Side-chain replacements in a nanobody against a mollusc phosphodiesterase

The surface this nanobody covered on its target, a phosphodiesterase from a mollusc, took in one face of a helix, a neighbouring strand and the loops around them. All structures and binding outcomes here were computed, not measured.

Target sequence: MGNGSSFEQAKTVFLEINGKEEKIIFSRHTSSRDIHELIAQAANVNKHAIITLRDRNGAHVSVSPTMPQNTSANPYKVHAKDPPAPTGKI

Starting nanobody: QVQLVESGGGLAKPGGSLRLSCVATGTILRIFIMGWYRQAPGKDRELVAEINQRRSAYYADSVKGRFTISRDDAKNAVYLQMSDLKSEDTAVYYCNIIVNTDDDDDDGADDYWGQGTRVTVSS

Predicted structure:
Amino acid sequence: MGNGSSFEQAKTVFLEINGKEEKIIFSRHTSSRDIHELIAQAANVNKHAIITLRDRNGAHVSVSPTMPQNTSANPYKVHAKDPPAPTGKI
Amino acid sequence: QVQLVESGGGLAKPGGSLRLSCVATGTILRIFIMGWYRQAPGKDRELVAEINQRRSAYYADSVKGRFTISRDDAKNAVYLQMSDLKSEDTAVYYCNIIVNTDDDDDDGADDYWGQGTRVTVSS
Repeated sequence: MGNGSSFEQAKTVFLEINGKEEKIIFSRHTSSRDIHELIAQAANVNKHAIITLRDRNGAHVSVSPTMPQNTSANPYKVHAKDPPAPTGKI
Repeated sequence: QVQLVESGGGLAKPGGSLRLSCVATGTILRIFIMGWYRQAPGKDRELVAEINQRRSAYYADSVKGRFTISRDDAKNAVYLQMSDLKSEDTAVYYCNIIVNTDDDDDDGADDYWGQGTRVTVSS
């Protein structure tokens, strides 16, 4: 077997959504769009929802594969809103 | 305890196809990420493809357009359909899953790896 030093381990990010704790797990190869969709799924909102994450101090946390890992004691607070309905609804 | 059983490897000619399968057995609450890695002789192990819980997939550039990953959560299985095989696809392919258990929700995720299935592409 080869050395595993070039592989990235999964990153766990803890979320607080409407007072409920959740977690998402992704890798360095997961796109920001996929991470956004994981959060939307956890929040039970449209995958195109506007999502902001804030740490316990209220600072914004960017949704990206390089976002800081946190702990269950300090989850990121999720604020999610569905976008307006698209024109010419399909 | 989780075990992974890989199958589907073997010998193929350039331009040919193979389908790899990996089935996870044991006590599994939720599988977050399933994926395939490969390691050719003398090279580092590299990610080939991975698929998340929403069935959104990532592919290495070298296989994009030729390989397709899919998952079947009812069977706890992940598949890799390999088409248009090339000699550089020759490697041992490893299944990987990222899971969580009931008992340990603050430690992150556990990795499990298969033992590997050999794929050889030669004329």

Numbering is sequential along each chain and follows no antibody scheme. At the start, the binder's CDR1 lay against target I25 and F26, CDR2 spanned target S27, H29 and the helix from D34 to Q41, and CDR3 reached target K23. The binder's framework also met target F7 and H29. Replacements are all in the binder, and each mutant was compared with the baseline, the best design up to that point.

1. N52W was predicted to weaken binding. The binder's N52, in CDR2, had only grazed target D34, and with tryptophan there the model could not place the nanobody reliably. A large ring may not have fitted so close to the helix.

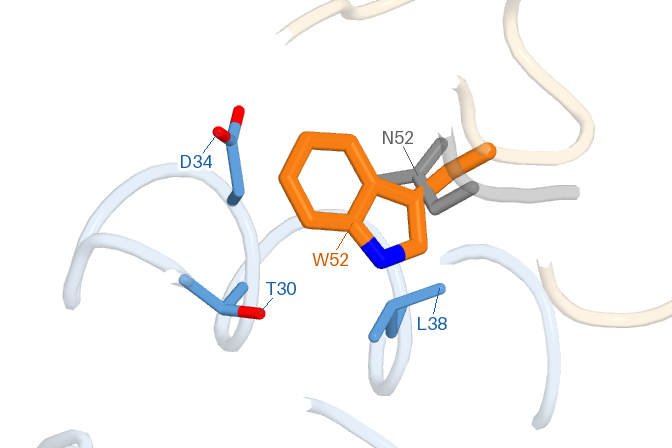
N52W near target T30, D34 and L38, with the old side chain in gray, the new one in orange and target residues in blue. Each close-up shows one of several predicted models, with close polar atoms joined by dashes; some don't hold up in repeat predictions, and the text doesn't count them.

2. Y58E underperformed in silico. The binder's Y58, also in CDR2, had rested against target H29, whereas the mutant had no dependable binding mode. Glutamate probably could not replace the broad contact an aromatic ring makes with histidine.

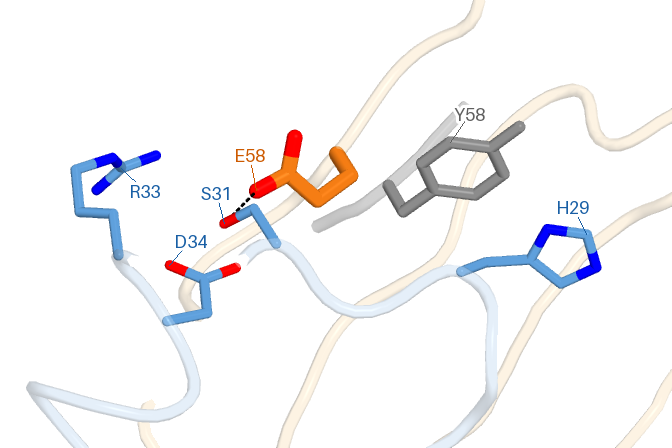
Y58E with target H29, S31, R33 and D34.

3. N52R was less likely to bind, by the model. Arginine might have paired with target D34, which the asparagine lightly touched, but no convincing complex emerged. Together with the tryptophan result, this suggested that the position had little room for a long or bulky side chain.

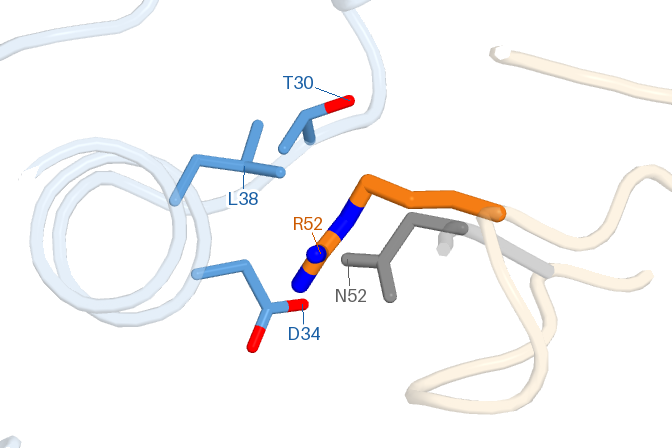
N52R beside target T30, D34 and L38.

4. R54E with Y58L had a negative predicted effect. The binder's R54 had lain along target E37, L38 and Q41, forming a salt bridge with E37, and its Y58 had covered target H29. The mutant's placement was uncertain. An acid facing an acidic helix could have been repelled, and leucine lacked the tyrosine's ring, but the two effects could not be separated.

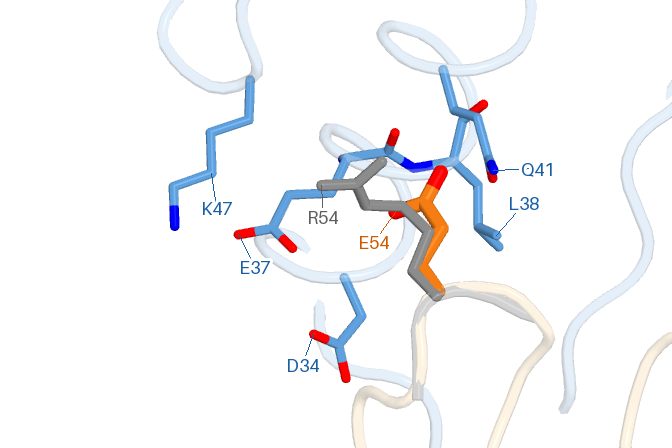
R54E, superimposed on the baseline complex, with target D34, E37, L38, Q41 and K47.

5. F32Y was predicted to improve binding. This CDR1 residue sat against target I25 both before and after gaining its hydroxyl. The differences lay elsewhere: binder N52 gained a hydrogen bond to target D34 and binder Q53 settled against target L38, while binder N100 lost its hydrogen bond to target K23. A small shift in how the nanobody sat may have been responsible. Y32 was carried forward.

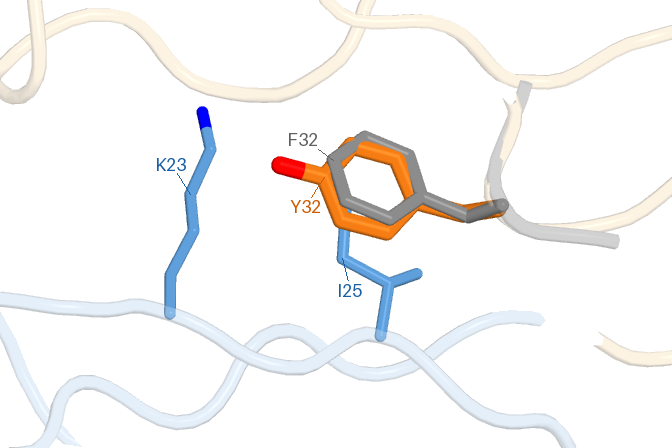
F32Y next to target K23 and I25.

6. Y58N, N100W and G108A together were predicted to impair binding severely. The binder's Y58 had contacted target H29, while N100 and G108 in CDR3 had only skimmed target K23. No trustworthy complex remained. Losing the ring at 58 was again a plausible cause, although added bulk near the lysine could also have contributed.

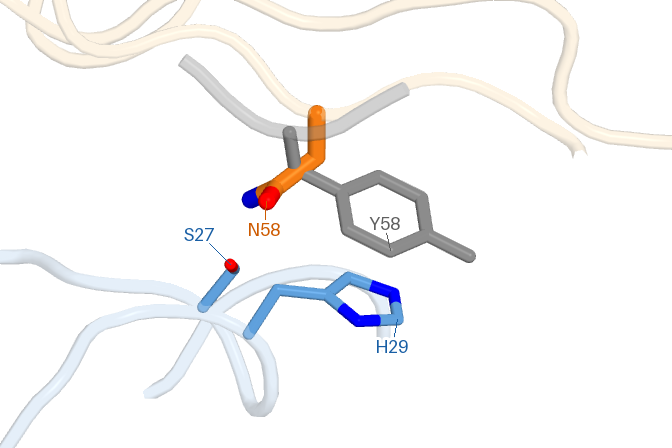
Y58N with target S27 and H29.

7. N96S, I98F and A109E, all in CDR3, left predicted binding about the same. Binder S96 hydrogen-bonded to target S6 and met F7, where the asparagine had made no lasting contact. Binder F98 extended the isoleucine's contact with target I25 to F7 and A10. Binder E109 formed a salt bridge with target K23 and leaned on I25, both of which the alanine had only brushed. The contacts did not explain why this brought no gain, and the baseline stayed.

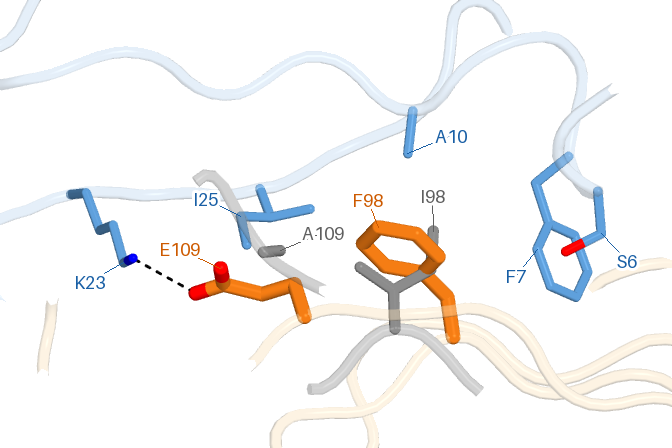
I98F and A109E among target S6, F7, A10, K23 and I25.

8. R54L with A109P outperformed the baseline in silico by a wide margin. Binder L54 kept the arginine's contacts with target D34, E37 and L38 but gave up the salt bridge to E37. Binder P109 pressed against target I25 more firmly than alanine had, while binder I98 lost that contact. Leucine may have suited target L38 and the carbon portions of the neighbouring acids, and proline may have stiffened CDR3. Neither was tested alone, and both were kept.

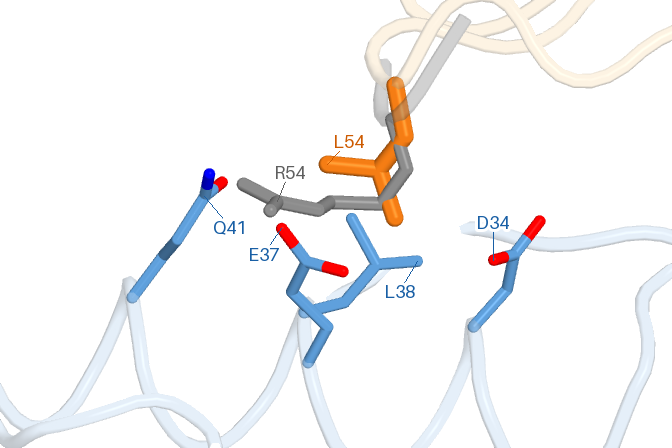
R54L against target D34, E37, L38 and Q41.

9. D106P with D111Q had an essentially neutral predicted effect. In CDR3, D106 had hydrogen-bonded to target S72, and D111 to the backbone of target S5. Both bonds disappeared, leaving the proline just in reach of target F14 and the glutamine of target F7 and E8. Those bonds apparently mattered little. The pair was not adopted.

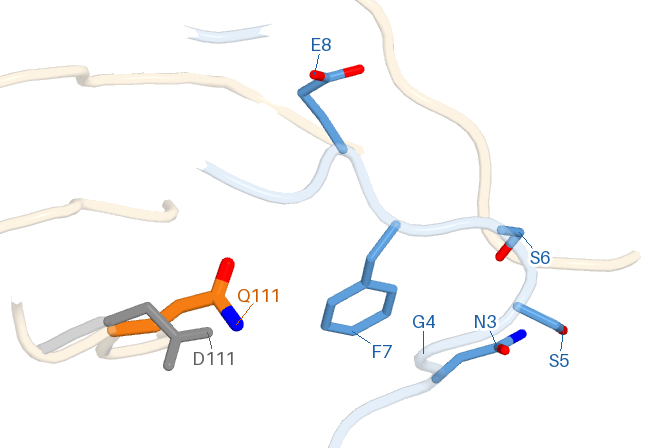
D111Q beside the target stretch from N3 to E8.

10. Q53N with S56N was predicted to weaken binding greatly. Shortening binder Q53 left it only a faint contact with target L38. Binder N56 kept the serine's hydrogen bond to target D34 and made further contact with that residue, and binder I33 gained contact with target I25. Reduced cover of L38 or crowding at D34 might have been the cost, but the contacts alone did not account for so large a drop.

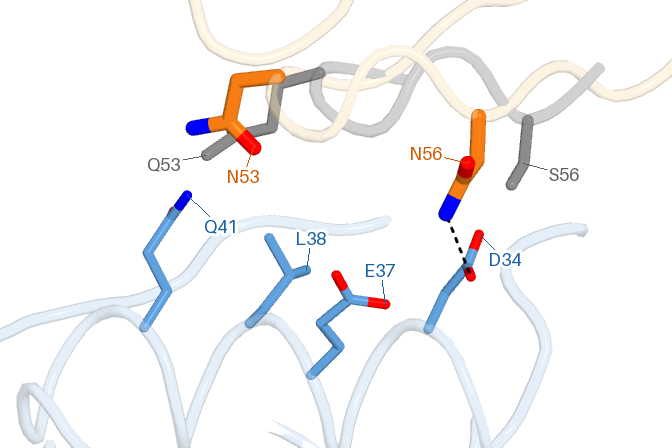
S56N and Q53N facing target D34, E37, L38 and Q41.

11. R55G, N100D and D111Q together were predicted to strengthen binding. Binder D100 formed a salt bridge with target K23, which the asparagine had scarcely reached. Position 55 in CDR2 had no persistent target contact in either form, and binder Q111 traded the backbone hydrogen bond at target S5 for a glancing contact with E8. The new charge pair was the most obvious explanation, though it was not isolated. All three entered the baseline.

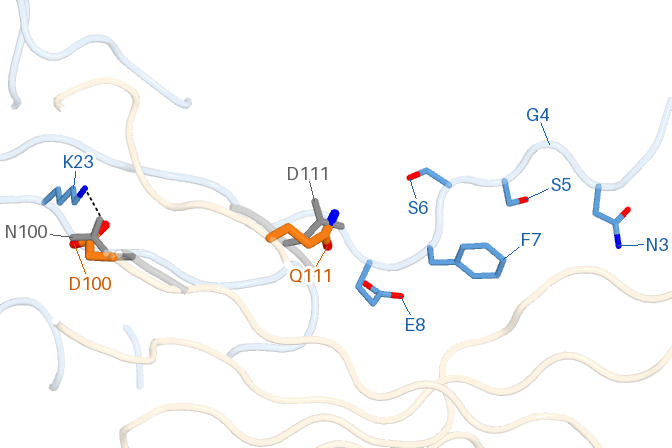
D111Q and N100D with target N3 through E8 and K23.

12. L29F, R30K and V99A performed about as well as the baseline in silico. None of these positions, two in CDR1 and one in CDR3, held a stable target contact before or after, which probably explained the tolerance. Binder W113 picked up a contact with target F7, but the baseline was retained.

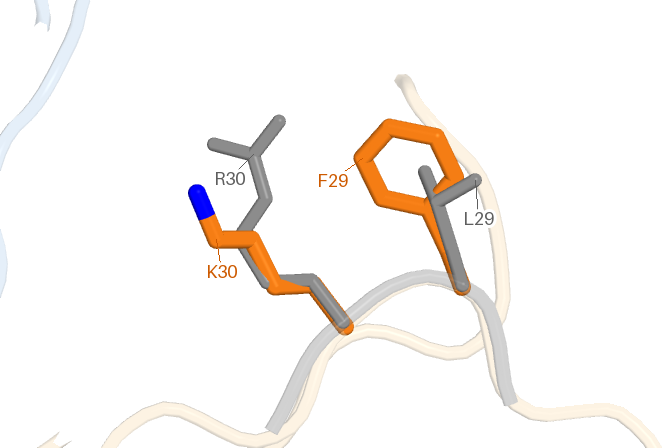
L29F and R30K, with no target residue near enough to be drawn.

13. D104T made no appreciable difference to predicted binding. The CDR3 aspartate had no regular partner on the target, and threonine only brushed target K23. Binder D107 gained a hydrogen bond to target S72, again suggesting that this peripheral contact counted for little. The replacement was not kept.

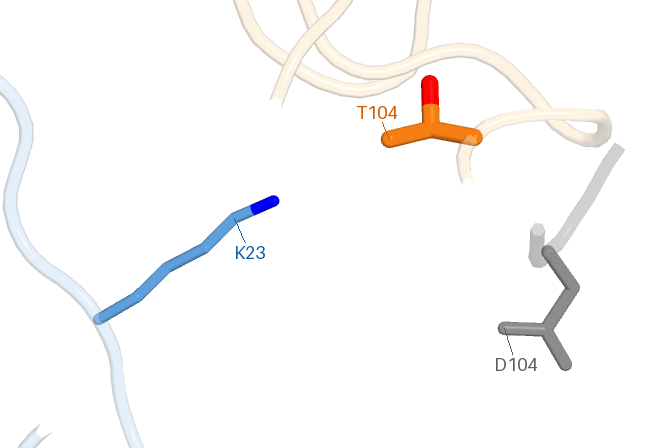
D104T near target K23, with the earlier binder superimposed on the mutant complex.

14. Y32F, L54R and D100N made a mutant that was far less likely to bind, by the model. These restored three starting residues, replacing the tyrosine on target I25, the leucine on the target helix and the aspartate paired with target K23. The nanobody could no longer be placed with confidence. This supported the three baseline residues as a group without showing which mattered most.

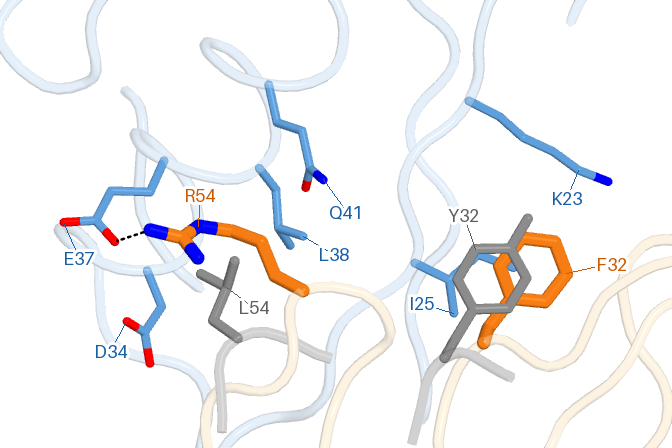
L54R and Y32F with target K23, I25, D34, E37, L38 and Q41.

15. E50R, Q53Y and Y58T had a strongly negative predicted effect. Binder E50 had hydrogen-bonded to target S27 and, like binder Y58, lain against target H29, while binder Q53 had covered target L38. No reliable arrangement was found for the mutant. Reversing the charge at 50 and removing the ring at 58 could have disrupted the hold on the H29 loop, and tyrosine at 53 may have fitted the helix poorly.

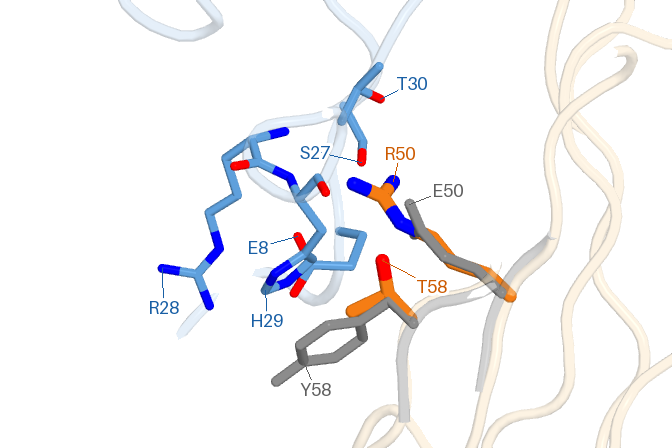
E50R and Y58T, superimposed on the baseline complex, with target E8, S27, R28, H29 and T30.

16. E50V, N52P and L54Y underperformed badly in silico, with no credible binding mode. Valine could not supply binder E50's hydrogen bond to target S27, and proline could not supply binder N52's to target D34. Tyrosine put more bulk where binder L54 had met target D34, E37 and L38. Any of these, or a CDR2 backbone distorted by proline, might have caused the loss.

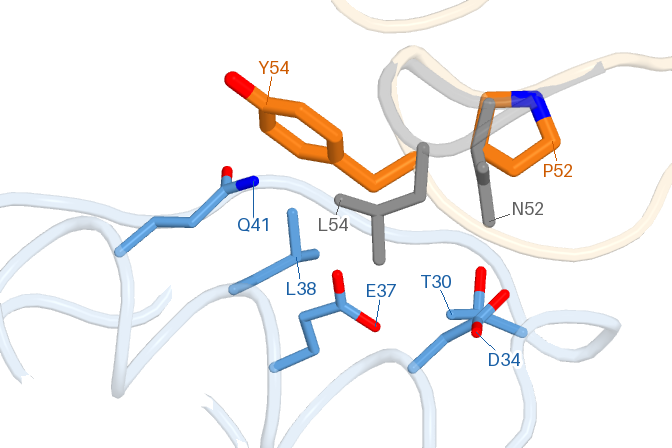
L54Y and N52P, superimposed on the baseline complex, with target T30, D34, E37, L38 and Q41.

The best design was mutant 11, which carried F32Y, R54L, R55G, N100D, A109P and D111Q. It was predicted to bind far better than the starting nanobody, with a confidently modelled interface.

Final nanobody: QVQLVESGGGLAKPGGSLRLSCVATGTILRIYIMGWYRQAPGKDRELVAEINQLGSAYYADSVKGRFTISRDDAKNAVYLQMSDLKSEDTAVYYCNIIVDTDDDDDDGPDQYWGQGTRVTVSS

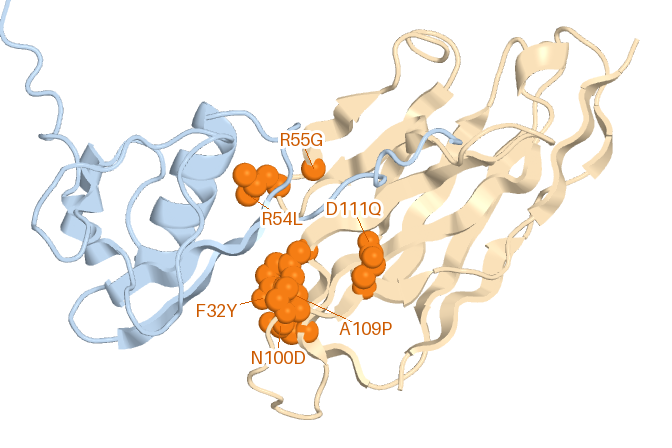
The whole final complex, with the target in pale blue, the binder in pale orange and side chains that differ from the start as orange spheres.

On this target, the predictions favored a closely fitted CDR2. Against the helix, that meant leucine at binder 54 over target D34, E37 and L38, glutamine at 53 reaching target L38, and the small polar N52 and S56 hydrogen-bonding to target D34. At the adjacent loop, it meant binder E50 bonding to target S27 and binder Y58 against target H29. Along the strand, the preferred design placed binder Y32 and P109 on target I25, binder I33 on target F26, and an acid at binder 100 opposite target K23. Of the adopted replacements, only F32Y was tested alone.

The predictions argued against large side chains at binder 52 and against losing the ring at 58. Combinations that put an acid or a bulky residue at 54, replaced E50, or altered Q53 and S56 also fared poorly. Binder 29, 30, 99, 104 and 106 tolerated the replacements tried, and extra CDR3 contacts near the target's N-terminus brought no predicted advantage.